Scientist: The target is a NifU family protein from Eubacteriales, possibly a single domain of it, and the binder is a 77-residue miniprotein.

Target sequence: MNIEEKIRKIIEKKVQPSLLEHEGNIQLVSYEDGICKVRLLGKCSNCPSAMQTLEELIEPPLKEELPEIRKVILIQETNPELLSFAKKILRHEFP

Starting binder: SLYGMSKRELIDGILAKFREALGIHGEEPDERVFRALRRYFKYFSLRYLRALMGVLIAANPTEQMAIYEHLASIVLQ

Predicted structure:
């Protein structure tokens, strides 16, 4: 069983139950060189407490089961209109 | 409220948002970049600094990191 399959199993067993109680879910994005990237789905996908969810519910069981994991990073959706607006400000094209 | 912040406070706040985003992404701040950003932001008006800070407050960490990377590319040319 490769490392990504192990991570998905831990997520299913130790992480998803708490998230599903709050109408949230989680998806493994990738794993490479000790860095585990995940995405939150559902109600908590872009909520203000997403970092707290990562730190309290996601990272601890993963690192406990797989100590080779050095960091778990939350990958969030990006709003292209917000990024475009930021770039206009940086180009001094903001009205 | 951003309207009560001085230019210095706005620049410090913007840089603090970038340091936080870097930490969340497991990256160390490059102090050459941060010194260049501080010099770059000195040419911004209060209005532009308030707008940028407002964007960073609304942005999630992935968006904050994208904005940082764009700025880093500008100041390292």

Where do they meet?

Colleague: Mainly along the target's last helix, from Leu82 to Leu90, its flanking loops and a nearby strand. All the structures and outcomes we discuss are computed, and none is measured.

Scientist: Each variant is compared with the working design, the best so far. What does N60G do?

Colleague: It is predicted to bind far worse. Binder loop residue Asn60 rests against target Gln76 and hydrogen-bonds to the backbone of Glu77. With glycine, no reliable complex emerges, perhaps because the loop loses its side-chain grip and gains flexibility.

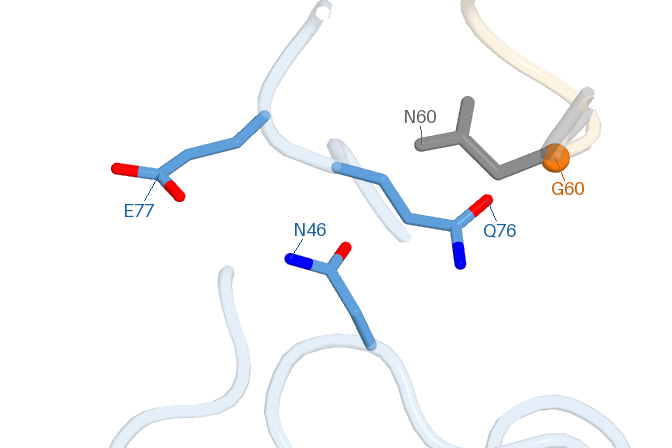
N60G laid onto the earlier pose, with the old residue gray, the new one orange, and target Asn46, Gln76 and Glu77 blue. Here and below, any dashes link polar atoms that lie close in one sampled model; the discussion ignores those that don't recur across predictions.

Scientist: And E63D, in the binder's fourth helix?

Colleague: That swap is computed to be strongly unfavorable. Binder Glu63 lies against target Thr78, Leu82 and Leu83 while hydrogen-bonding to the Asn79 backbone. Aspartate keeps the charge but is one carbon shorter, and the binder's placement becomes uncertain. Charge alone seems insufficient.

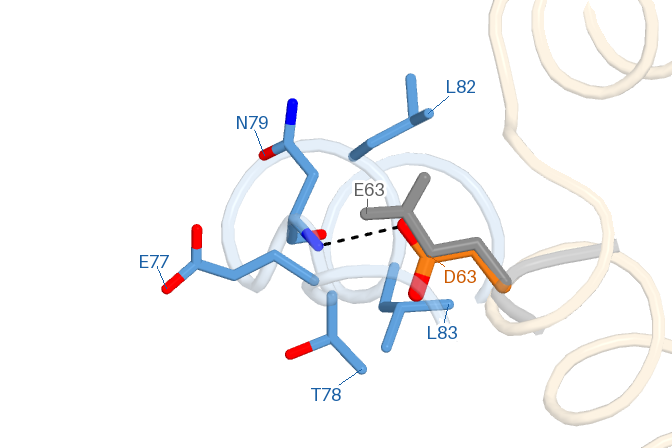
E63D beside target Thr78, Asn79, Leu82 and Leu83.

Scientist: What about H25V with L52K?

Colleague: The pair is far inferior by the score. In the working design, first-helix His25 touches target Ile73, and third-helix Leu52 touches target Leu90. The variant has no dependable docking. Burying a charged lysine against leucine could be costly, but neither swap is isolated.

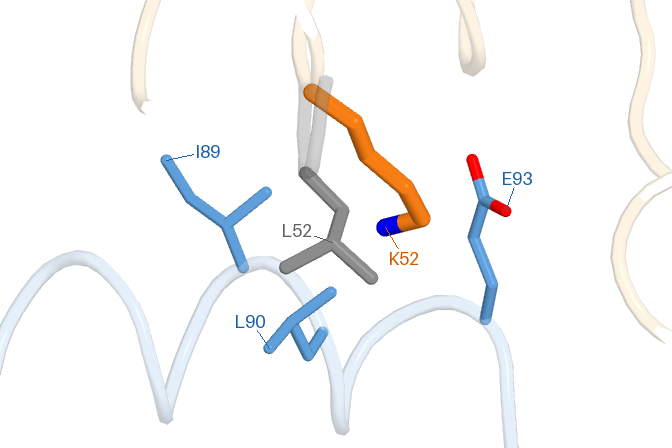
L52K near target Ile89, Leu90 and Glu93.

Scientist: How does E63Q fare?

Colleague: Far worse binding is predicted, with no trustworthy pose. Glutamine has glutamate's reach without its charge, which suggests that the target's Asn79 backbone prefers a carboxylate, the stronger hydrogen-bond acceptor.

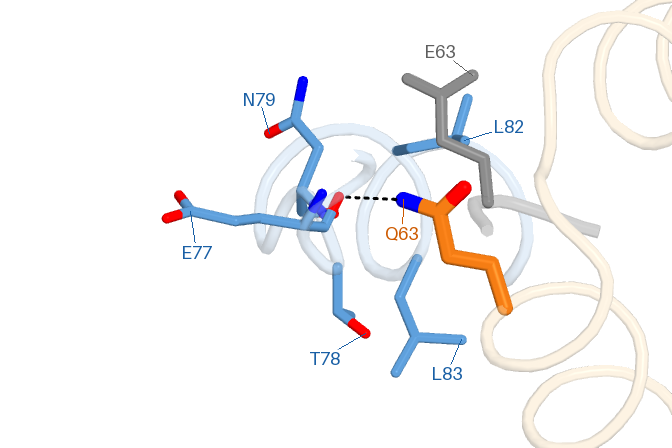
E63Q with target Thr78, Asn79, Leu82 and Leu83.

Scientist: Suppose Y40L and H70Y come together.

Colleague: They are about level by the score, so neither is kept. In the binder's second helix, Leu40 gives up tyrosine's hydrogen bond to the target's Leu90 backbone. In the fourth, Tyr70 retains histidine's contact with target Lys87, reaches Leu90 and hydrogen-bonds to Arg91. Binder Tyr48 also loses its contact with target Ile89 and its bond to the His92 backbone. Gains and losses may cancel.

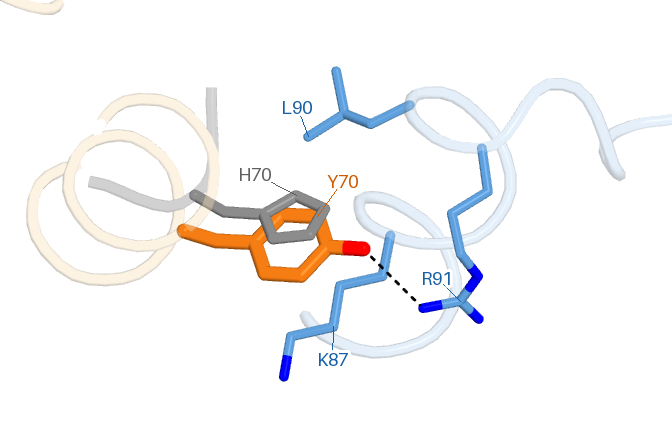
H70Y alongside target Lys87, Leu90 and Arg91.

Scientist: What happens with E63M?

Colleague: It is computed to be highly unfavorable, and the complex is uncertain. Methionine could suit the target leucines that binder Glu63 touches, but it cannot reproduce the carboxylate's hydrogen bond to target Asn79.

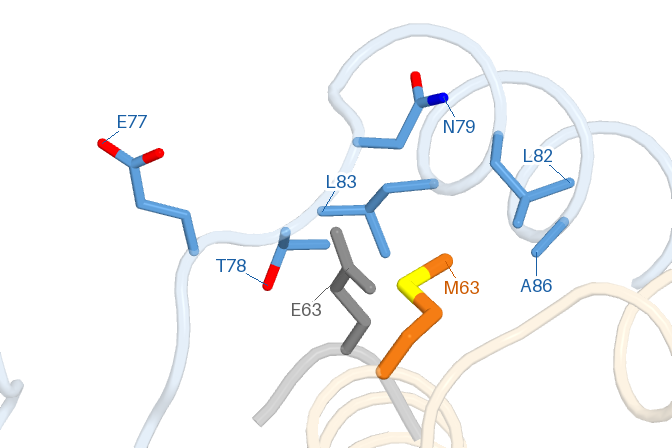
E63M among target Thr78, Asn79, Leu82, Leu83 and Ala86.

Scientist: And I67L, one turn along that helix?

Colleague: Predicted binding is essentially unchanged, and Ile67 stays. Both side chains sit against target Leu83 and Ala86, although binder Glu63 slips off target Leu82 in the variant. This hydrophobic patch appears to accept either shape.

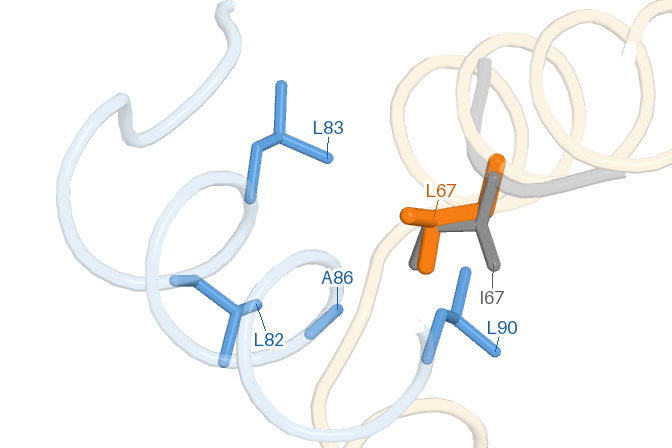
I67L facing target Leu82, Leu83, Ala86 and Leu90.

Scientist: What does H25F do?

Colleague: It is predicted to bind better and joins the working design. Like histidine, binder Phe25 leans on Ile73 in the target's strand. The partner is the same, so the likely benefit is a wholly nonpolar ring against an aliphatic side chain.

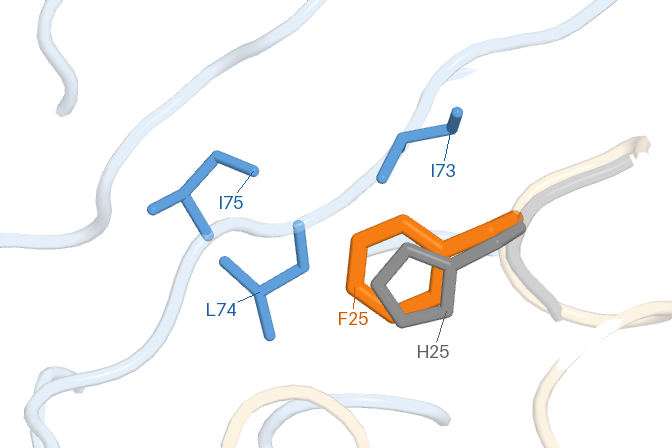
H25F beside target Ile73, Leu74 and Ile75.

Scientist: How about V55L with E63M?

Colleague: By the score, that variant is far inferior. Val55, in the binder's third helix, normally nestles against target Leu82 and Phe85, while binder Glu63 holds the target's Asn79 backbone. No reliable pose remains. E63M already had this effect alone, so we learn little about Leu55.

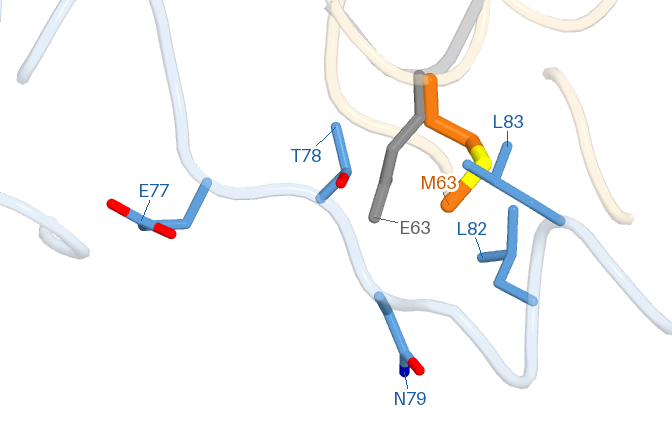
E63M laid onto the earlier pose, near target Thr78, Asn79, Leu82 and Leu83.

Scientist: And A51F with H70V?

Colleague: Together they are computed to be very unfavorable. In the binder's third helix, Phe51 keeps alanine's contacts with target Ile89 and Phe94 and adds Phe85. Binder position 70 trades target Lys87 for Leu90. Meanwhile, binder Arg47 comes off target Phe94, and binder Tyr48 loses its bond to the target's His92 backbone. The larger ring may displace the target's tail, though either swap could be responsible.

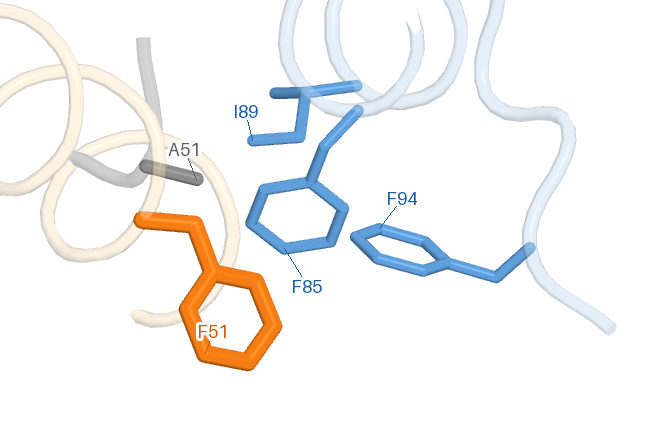
A51F with target Phe85, Ile89 and Phe94.

Scientist: What about R47Y, also in the third helix?

Colleague: It is computed to be roughly neutral, so Arg47 remains. Arginine touches target Phe94 and hydrogen-bonds to the Pro95 backbone, whereas tyrosine simply lies against both. Elsewhere, binder Ala59 gains contact with target Leu82, and binder Tyr40 loses its bond to target Leu90. Added packing may offset the missing bonds.

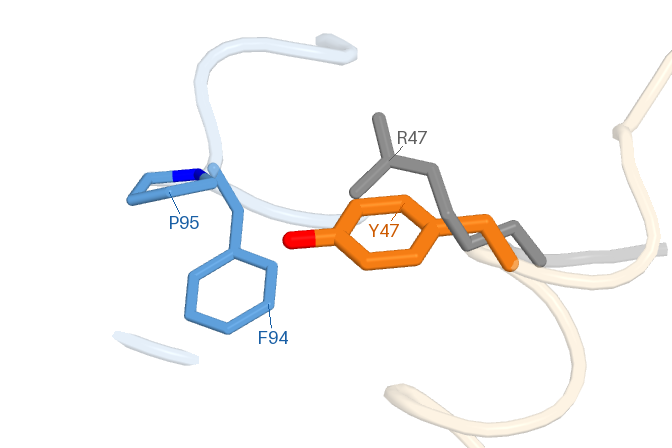
R47Y next to target Phe94 and Pro95.

Scientist: What comes of G23D with G26N?

Colleague: This variant is superior by the score, and both swaps carry forward. The two glycines, at the end of the binder's first helix and in the following loop, only graze target Lys71. Asp23 now makes a backbone hydrogen bond to that lysine, and Asn26 contacts both it and target Ile35. Binder Ala59 also meets target Leu82. Fuller contact with the strands plausibly helps, but the credit cannot be divided.

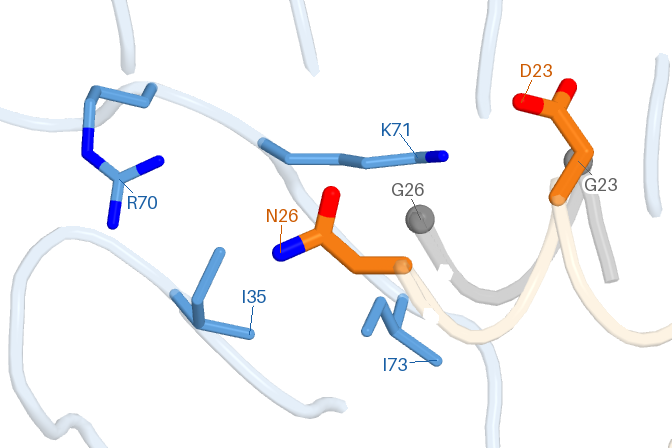
G23D and G26N near target Ile35, Arg70, Lys71 and Ile73.

Scientist: And H70Y by itself?

Colleague: Here it is predicted to bind much worse. Binder Tyr70 keeps target Lys87 and adds Leu90, but lacks the Arg91 bond seen earlier. Binder Asn26 loses target Lys71, and binder Arg47 loses target Phe94 and Pro95. The same swap was tolerated alongside Y40L in the starting design, so its effect seems to depend on context.

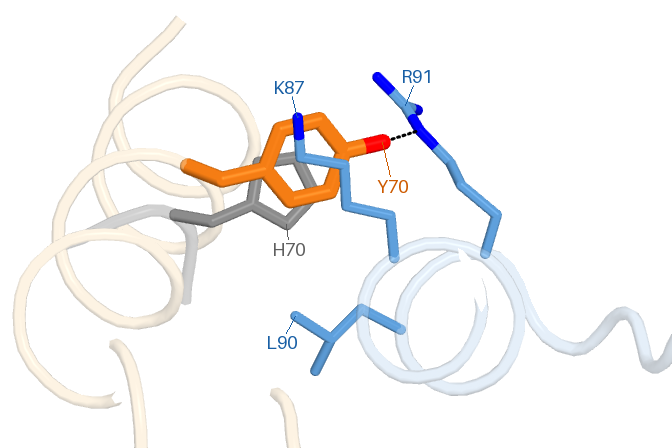
H70Y beside target Lys87, Leu90 and Arg91.

Scientist: How do L52F and E63D fare together?

Colleague: They are far inferior by the score. Binder Phe52 keeps target Leu90 and adds Ile89. Binder Asp63 retains the bond to the target's Asn79 backbone and touches Thr78, Asn79 and Leu82, but no longer Leu83. Shorter reach may matter even with the bond intact, although the bulky Phe52 could contribute.

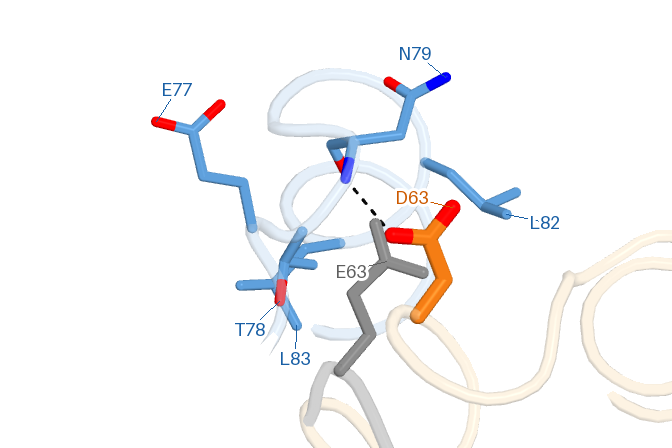
E63D among target Thr78, Asn79, Leu82 and Leu83.

Scientist: What about F25I with P61A?

Colleague: Much worse binding is predicted. In the working design, Phe25 now covers target Ile73 and Ile75, whereas isoleucine scarcely reaches Ile73. Binder Asp23 loses its bond to target Lys71, and binder Asn26 loses target Ile35. Position 61, starting the binder's fourth helix, only brushes target Gln76 either way. The losses cluster around position 25, but proline's rigidity may matter too.

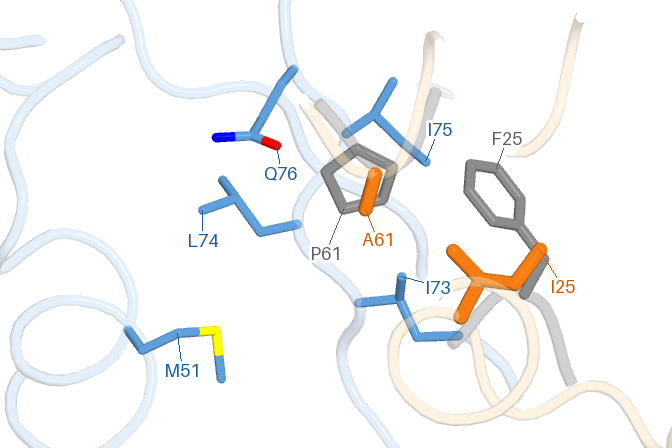
F25I and P61A with target Met51, Ile73, Ile75 and Gln76.

Scientist: And D23W with Y48E?

Colleague: The pair is computed to be favorable and enters the working design. Binder Trp23 keeps the backbone bond to target Lys71. In the binder's third helix, Tyr48 lay against target His92 and Phe94 and bonded to both backbones, while Glu48 touches and hydrogen-bonds to His92 alone. Binder Tyr40 also loses its bond to target Leu90. Glutamate may pair well with histidine, but the contacts don't really explain the gain.

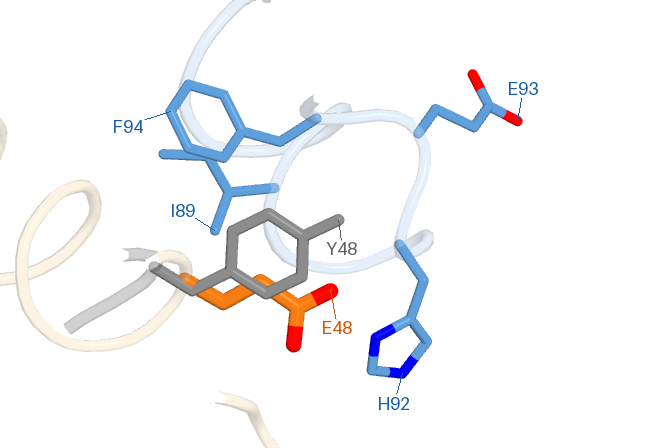
Y48E near target Ile89, His92, Glu93 and Phe94.

Scientist: Which design is best overall?

Colleague: That one, which differs from the start by G23W, H25F, G26N and Y48E. It is predicted to bind far better than the start, with a confidently modelled interface.

Its sequence: SLYGMSKRELIDGILAKFREALWIFNEEPDERVFRALRRYFKYFSLRELRALMGVLIAANPTEQMAIYEHLASIVLQ

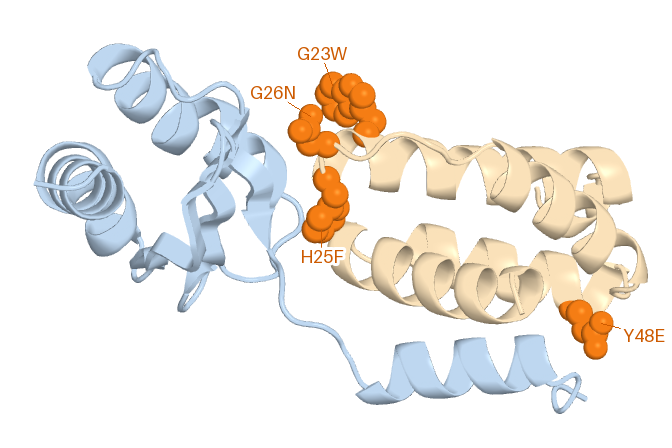
The whole final complex, with the target pale blue, the binder pale orange and side chains that differ from the start as orange spheres.

Scientist: So what does this target want from a binder?

Colleague: The predictions favor Asn60 and Glu63 on the binder, hydrogen-bonding to the target's loop backbone at Glu77 and Asn79, with glutamate's length and charge both apparently needed. Against the target's helix, the best design keeps aliphatic side chains at 51, 52, 55 and 67, where isoleucine or leucine serves at 67, plus His70.

At the target's strands, they favor a nonpolar ring at binder position 25, accompanied by Trp23 and Asn26. At its tail, they accept arginine or tyrosine at binder position 47 and favor Glu48. Support for Trp23, Asn26 and Glu48 comes only from paired swaps.

They disfavor glycine at 60, aspartate, glutamine or methionine at 63, and tyrosine alone at 70. Less certainly, they argue against valine or isoleucine at 25, large rings at 51 or 52, and lysine at 52. Extra contacts at one position are no guarantee of better predicted binding, especially when others are lost elsewhere.